A tryptophan on one of the target's helices marks this binding site, with phenylalanines nearby and a stretch of strands and loops alongside. The target is a DUF4304 domain-containing protein from an unclassified Flavobacterium, possibly one domain of it.

Target sequence: MDYKMTPEEELAKIQNVFGSFFMRHGFKLKSAGLQEIIFENNYSELLFDFDNFGMRFGYMAPPVIIYIDKASSTRYAIMSLVEHFHEVDFQLLFDDLWKTKGFGYYETWHNMIEEYLEAIISDSSFSWVNEFSLRK

Starting design, a 73-residue minibinder: SKEEIIKRKLEKIRKYAKKRKKRLGEKLSPEVLGIPAMFFRQDLFAENRDFSKEEIKKGLEEVVKIVEEVYNE

A model of the two together, with the target as the first chain:
């Protein structure tokens, strides 16, 4: 039997780890369900997607975390944004924190977001959208 | 093309799986399969293309095959 988690349990984990980040940037809970949990502020959404697309890995799959710009409805891979603006190998840095240094899964995401993404998405002029969109 | 995008993302997963195996010395397990799948999902989902659930699922099946190949070498 696969491990089962309620939306309330996952929400509690997320809020415990991301609470200060959410408060600083005005994120509030928009919705919480079995396949996704969404936080939003005036200009963006953070989507935690638990949909495994019917694949069974014999464990609870970690959620994917996606940044969404509300004005354009454009979805951004946090990994792609970070790699574009910081020229780093996101996957190796993620593994270092998570598996080598022993951070929790959500704590690893939180650390990566604070270190590399926060300044990018805090720019209320959205200047980063133009620079990223001009790239091929 | 969608097919070329998926091919590039799968090759990225192969490179990642090889690096991870070498760094961590892990044996094949559900976690070892699922983490590359998570990175593939994020990378593909954010391409802002009209990938169907079936196309994403097929890609995830290829991720599993690739990781199994890497860990059984």
């Amino acid at each position: 039997m696969d491990y089962k988690m309620t939306p309330e349990e996952e929400l509690a984990k997320i809020q415990n780890v991301f609470g200060s980040f959410f408060m600083r940037h005005g994120f509030k809970l928009k919705s919480a369900g079995l396949q996704e949990i969404i936080f939003e502020n005036n200009y963006s959404e953070l989507l935690f997607d638990f949909d495994n697309f019917g694949m069974r890995f014999g464990y609870m799959a970690p959620p994917v975390i996606i940044y969404i710009d509300k004005a354009s409805s454009t979805r951004y891979a946090i990994m792609s944004l970070v790699e574009h603006f910081h020229e780093v190998d996101f996957q190796l840095l993620f593994d270092d924190l998570w598996k080598t240094k022993g951070f929790g899964y959500y704590e690893t995401w939180h650390n990566m977001i604070e270190e590399y993404l926060e300044a990018i998405i805090s720019d209320s002029s959205f200047s980063w959208v133009n620079e990223f969109s001009l790239r091929k | 093309s969608k097919e070329e995008i998926i091919k590039r993302k799968l090759e990225k997963i192969r490179k990642y799986a090889k690096k991870r195996k070498k760094r961590l010395g892990e044996k094949l397990s559900p976690e070892v399969l699922g983490i590359p799948a998570m990175f593939f999902r994020q990378d593909l989902f954010a391409e802002n293309r009209d990938f169907s659930k079936e196309e994403i699922k097929k890609g995830l099946e290829e991720v599993v095959k690739i990781v199994e190949e890497v860990y059984n070498e």

That tryptophan, Trp98, met the binder's second helix, while the first and third helices covered the site's flanks. All structures and outcomes here were computed, and no affinity was measured. Every change was made to the binder, and the partners named for it are the target's residues.

## Trial 1: four positions

The changes were P30F, R41F, D43N and G59A. Pro30 had rested on Gly58 and Tyr59, and Asp43 on Met79, while the binder's Gly59 had no regular partner. Arg41 had paired with Asp49, hydrogen-bonded to Asp51's backbone and touched Val64.

The variant was predicted to have far lower affinity and could not be placed reliably. Losing the arginine's charge pair was a plausible cause, though not an isolated one.

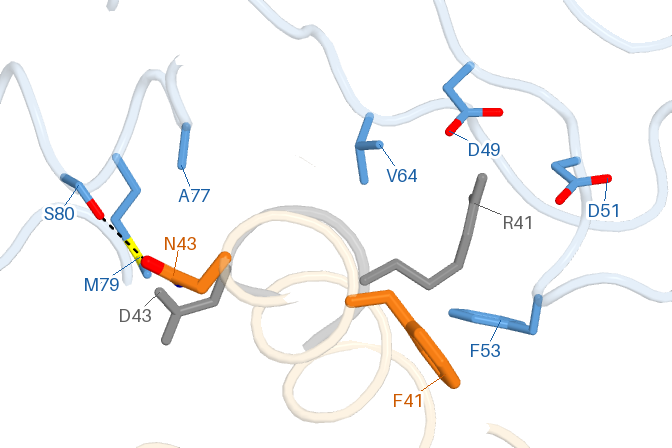
R41F and D43N near the target's Asp49, Asp51 and Met79, with old side chains gray, new ones orange and target residues blue. Each close-up shows one of several predicted models, with close polar atoms joined by dashes; the text goes by what most predictions agree on, which may be fewer bonds.

## Trial 2: Arg20 and the second helix

This trial combined R20V, R41L, Q42Y and D43L. Arg20 and Arg41 had paired with Asp95 and Asp49 respectively, and Asp43 had touched Met79. Gln42 had lain against Val64, Ala77 and Trp109, hydrogen-bonding to the backbone of Ile65 and Met79.

These changes likely made a far looser binder, with no dependable binding position. Their larger or greasier-ended replacements probably could not supply the lost polar contacts.

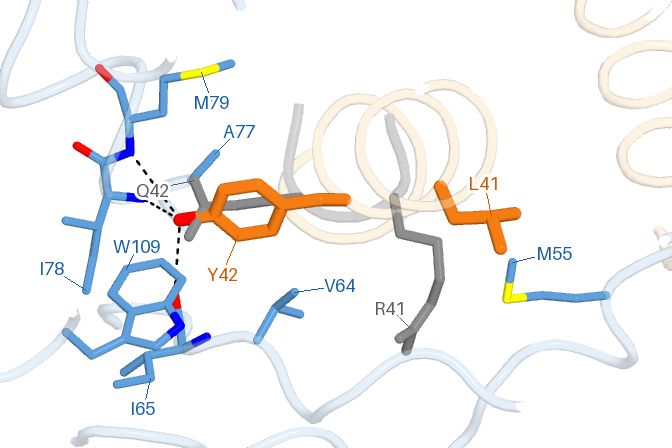
Q42Y and R41L near the target's Val64, Ile65, Met79 and Trp109.

## Trial 3: Ala37, Gln42 and Glu61

A37W, Q42T and E61F replaced an alanine on Phe57, the backbone-binding glutamine and a glutamate on Met55.

This design was predicted to bind more loosely. Trp37 spread across Asn52, Met55 and Phe57, and Phe61 stayed on Met55. Thr42 kept Val64 and Ala77 but lost Trp109 and the backbone hydrogen bonds, suggesting that it was too short.

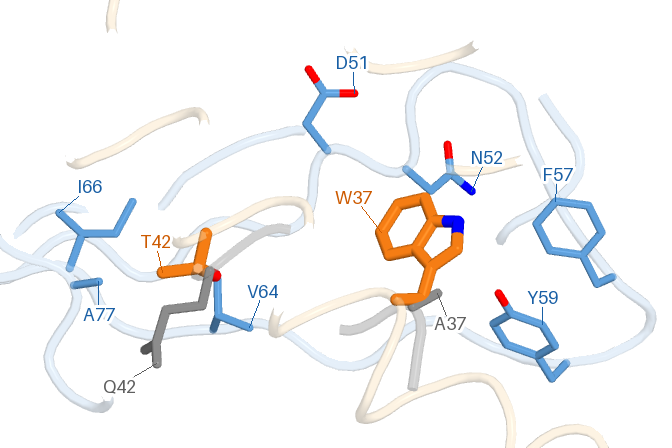
Q42T and A37W near the target's Asn52, Phe57, Val64 and Ala77.

## Trial 4: three charge changes

Next came I35D, Q42R and K53E. Ile35 had leaned on Trp98, Gln42 had bound the target's backbone, and Lys53 had paired with Asp51 and touched Phe53.

In the prediction, binding appeared severely compromised, and no trustworthy complex emerged. Any of the three could have contributed, by putting charge against an aromatic ring, crowding the glutamine's site or setting one acid against another.

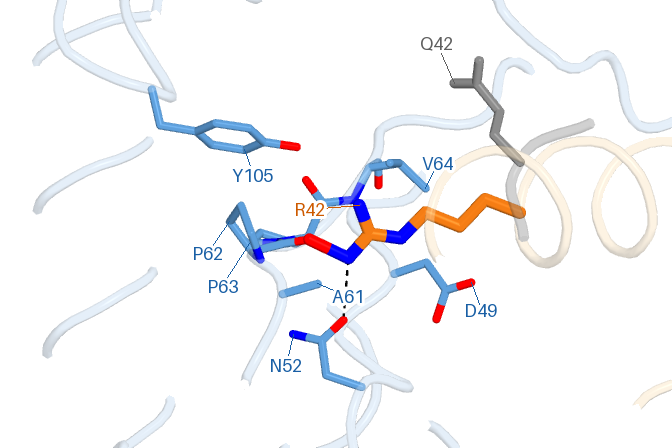
Q42R near the target's Asp49, Val64 and Tyr105.

## Trial 5: Arg20 and Glu31

R20Q and E31P replaced Arg20, paired with Asp95 but close to the like-charged Lys99, and Glu31, paired with Lys99.

With both present, the binder's hold was expected to loosen. Gln20 hydrogen-bonded to Asp95 and Pro31 touched Lys99, but both salt bridges were gone, as were the contacts of the binder's Tyr16 with Asp95. Neutral contacts apparently did not compensate.

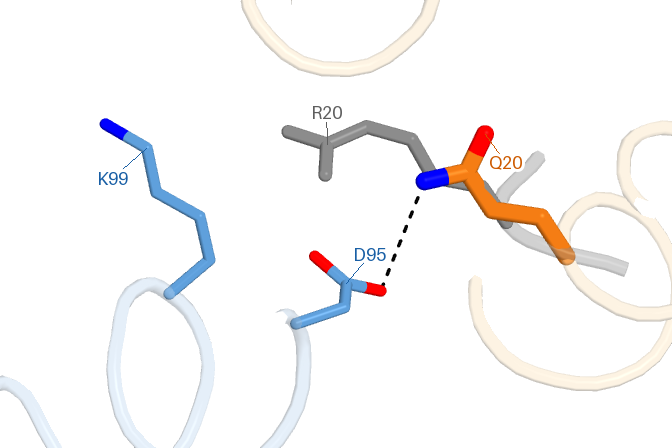
R20Q beside the target's Asp95 and Lys99.

## Trial 6: Lys19, Phe45 and Lys57

The changes were K19R, F45Y and K57R. Lys19 had paired with Asp89 and touched Leu92, Phe45 had covered Ile66 and Arg75, and Lys57 had touched Met55.

Computed affinity was essentially preserved, and the starting design stayed. Arg19 kept Asp89 and added a hydrogen bond to Gln91, Tyr45 kept the same partners, and Arg57 moved to Phe53. Similar chemistry seemed to do similar work.

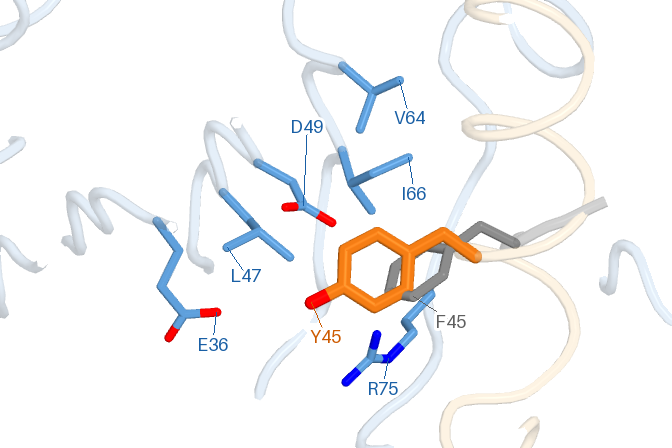
F45Y beside the target's Ile66 and Arg75.

## Trial 7: Pro30 and Ala46

P30M and A46W altered the proline on Gly58 and Tyr59 and the alanine on Tyr76 and Ala77.

They likely left the binder neither tighter nor looser, and were not kept. Met30 shifted to Phe57 and Met60, while Trp46 only grazed Arg75, so its bulk apparently found nothing to fill.

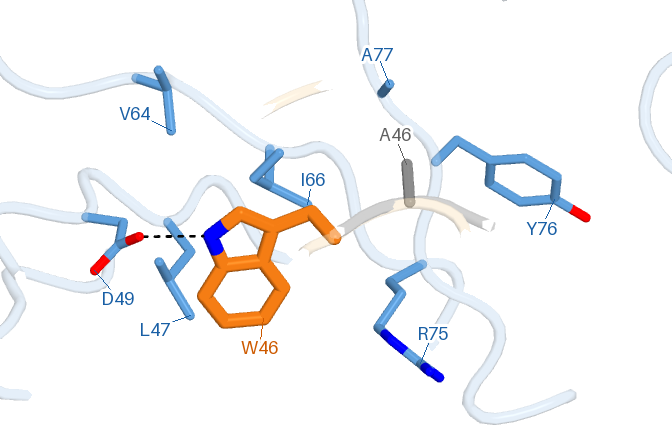
A46W near the target's Arg75, Tyr76 and Ala77.

## Trial 8: Lys19, Pro36, Phe45 and Asn48

K19R and F45Y returned with P36N and N48G. Lys19 had met Asp89 and Leu92, and Phe45 had met Ile66 and Arg75. Neither Pro36 nor Asn48 had consistently touched the target.

This variant was predicted to bind far more tightly and became the best design so far. Arg19 kept Asp89, and Tyr45 added Val64 and a hydrogen bond to Asp49. Asn36 and Gly48 stayed clear of the target. Since K19R and F45Y had shown no gain in trial 6, removing a helical proline or freeing the loop may have helped, though contacts alone could not establish that.

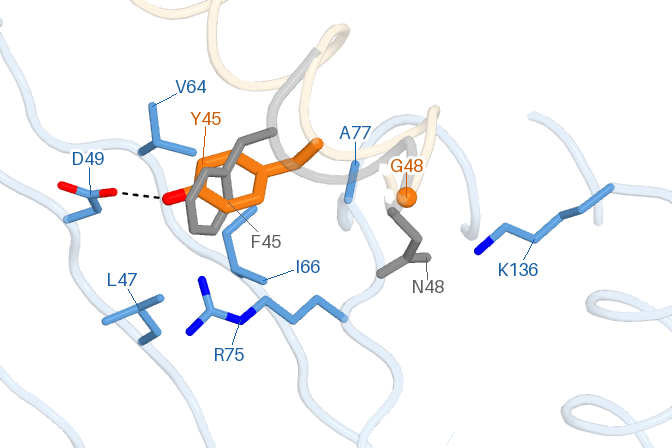
F45Y and N48G near the target's Asp49, Val64, Ile66 and Arg75.

## Trial 9: Tyr16 and Leu24

Y16F and L24D came together. Tyr16 had lain on Gln91 and Asp95, hydrogen-bonding to the latter, and Leu24 had touched Lys99.

The pair appeared to compromise modelled binding. Phe16 kept both partners without the hydrogen bond. Asp24 touched Lys99 without forming a salt bridge, and the binder's Glu31 lost its own. An acid may have been unwelcome on the helix facing Asp95.

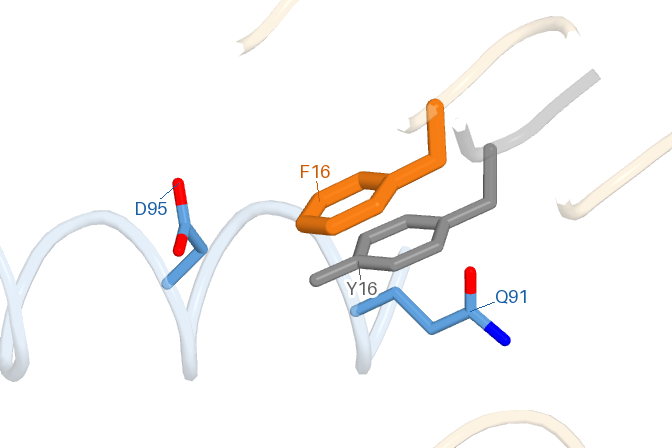
Y16F beside the target's Gln91 and Asp95.

## Trial 10: Arg20 and Ile35

R20N and I35V shortened the arginine paired with Asp95 and the isoleucine on Trp98.

With these in place, the predicted hold loosened. Val35 still reached Trp98, but Asn20 offered Asp95 only a hydrogen bond. As in trial 5, the missing charge was a likely contributor.

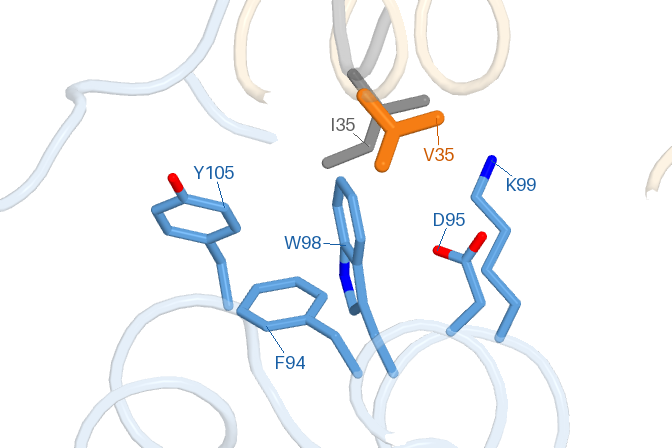
I35V near the target's Phe94, Trp98 and Tyr105.

## Trial 11: the second and third helices

The changes were E31N, A46V, K57H and E61K. Glu31 had touched Trp98 and paired with Lys99, and Glu61 had rested on Met55. Ala46 had brushed Ala77, Ser80 and Lys136, and Lys57 had skimmed Phe53 and Met55.

Predicted affinity fell sharply. Asn31 turned to Tyr59, Val46 met Tyr76 and Ala77, His57 bonded to Phe53's backbone, and Lys61 stayed on Met55. Position 31 leaving Trp98 and Lys99 may have mattered, but the contacts did not clearly explain so large a drop.

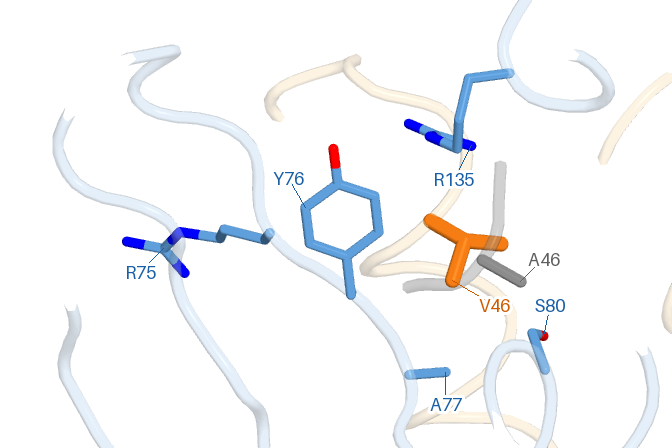
A46V near the target's Tyr76, Ala77 and Ser80.

## Trial 12: Glu11, Tyr16 and Lys57

This trial combined E11K, Y16M and K57R. Glu11 had no stable partner, Tyr16 had engaged Gln91 and Asp95, and Lys57 had only skimmed Phe53 and Met55.

The changes likely made a tighter binder, and all were carried forward. Met16 touched Gln91 alone, Arg57 settled on Phe53, and Lys11 remained off the interface. The binder's Arg20 gained a hydrogen bond to Gln91, perhaps using room the tyrosine had left. Tyr16's hydrogen bond thus seemed dispensable, pointing suspicion in trial 9 toward L24D.

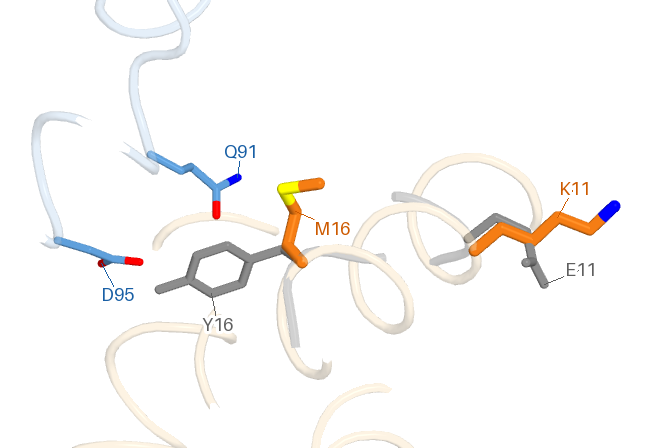
Y16M and E11K, with the target's Gln91 and Asp95.

## Trial 13: Arg19, Pro30 and Leu33

R19W, P30S and L33T replaced the arginine paired with Asp89, a proline just brushing Gly58 and a leucine with no lasting contact.

This design was predicted to bind more loosely. Trp19 lay on Leu92, Ser30 touched Tyr59, and Thr33 found no partner. Giving up the Asp89 salt bridge was the most visible likely cost.

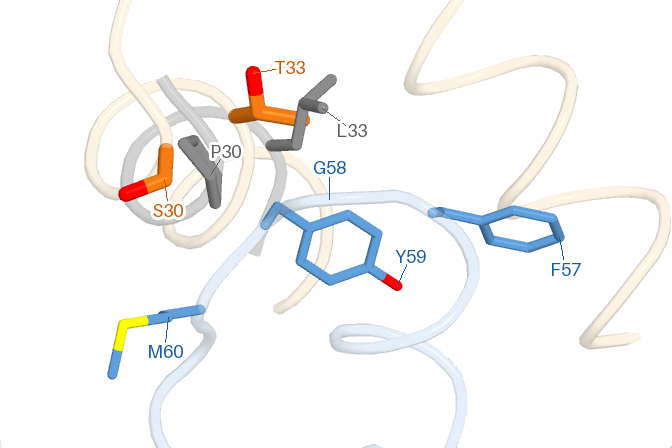
P30S and L33T near the target's Gly58 and Tyr59.

## Trial 14: Ile56 and Arg57

I56G and R57Y altered two residues that had both rested on Phe53.

The pair appeared neutral in the prediction and was not adopted. Gly56 lost contact, while Tyr57 stayed on Phe53. Either the new ring compensated or this edge of the site was tolerant.

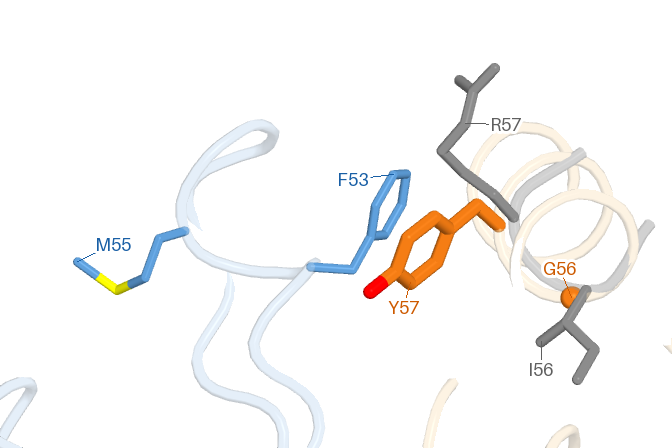
R57Y and I56G beside the target's Phe53 and Met55.

## Trial 15: Tyr45 and Arg49

Y45I and R49I came together. Tyr45 had hydrogen-bonded to Asp49 and covered Val64 and Ile66, while the binder's Arg49 had no regular partner.

With both present, the hold was expected to tighten, giving a new best design so far. Ile45 sat on Ile66 and Ala77, the binder's Gln42 regained Ala77, and Ile49 stayed off the target. A compact hydrophobe may have fitted better, even though the salt bridges to Lys99 disappeared.

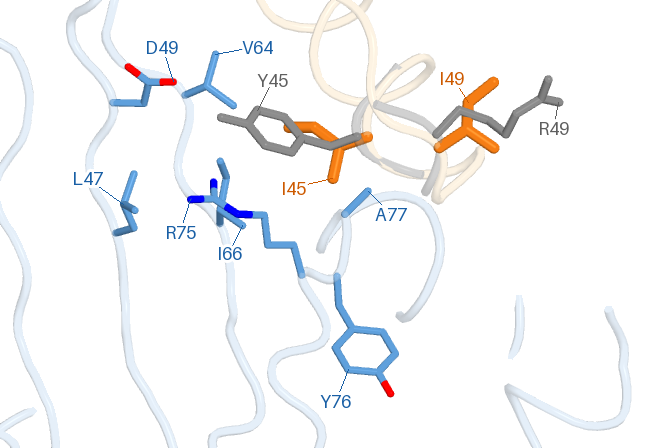
Y45I and R49I near the target's Asp49, Ile66 and Ala77.

## Trial 16: all three helices

The changes were R20L, P30S, E61H and V64D. Arg20 had bonded to Gln91 and paired with Asp95, Pro30 had grazed Gly58, and Glu61 had touched Met55, which the binder's Val64 only brushed.

Computed affinity dropped steeply. Leu20 merely touched Asp95, Ser30 met Tyr59, His61 stayed on Met55, and Asp64 paired with Arg56. Losing Arg20's polar contacts probably outweighed the new salt bridge, though the other changes may have shared the blame.

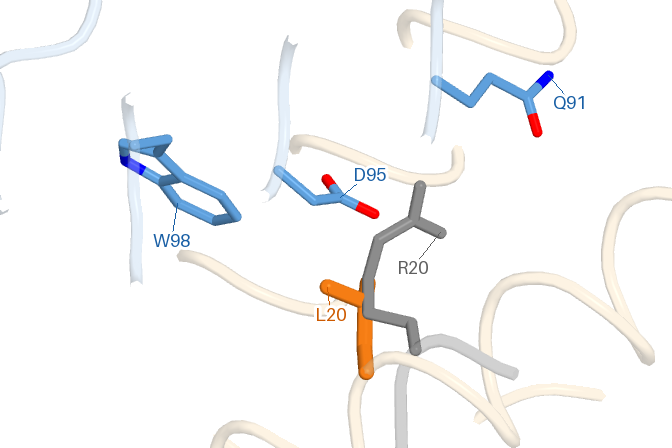
R20L near the target's Gln91, Asp95 and Trp98.

## The resulting design

The best design overall came from trial 15 and was predicted to bind far better than the start, with a confidently modelled interface. It carried E11K, Y16M, K19R, P36N, F45I, N48G, R49I and K57R.

Final sequence: SKEEIIKRKLKKIRKMAKRRKKRLGEKLSPEVLGINAMFFRQDLIAEGIDFSKEEIRKGLEEVVKIVEEVYNE

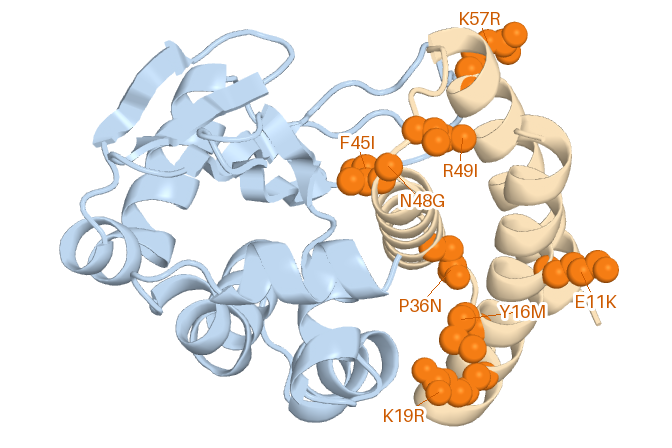
The whole final complex, with the target pale blue, the binder pale orange and side chains that differ from the start as orange spheres.

The predictions favored a hydrophobic center, with the binder's Ile35, Met38 and Phe39 covering the target's Phe90, Phe94, Trp98, Tyr105 and Trp109. Beside it they favored glutamine at 42, reaching the target's backbone, and a nonpolar side chain at 45, on Ile66. Around it they favored positive residues at 19, 20, 41 and 53, facing the target's Asp89, Asp95, Asp49 and Asp51 respectively.

Every variant that removed one of those charges or replaced Gln42 was predicted to bind worse, as were those placing acids at 24 or 35, although each carried other changes. Extra bulk at 46 brought no predicted gain, and salt bridges to the target's Lys99 seemed optional. Each predicted improvement also included a change away from the interface, so the binder's own fold may deserve as much attention as its contacts.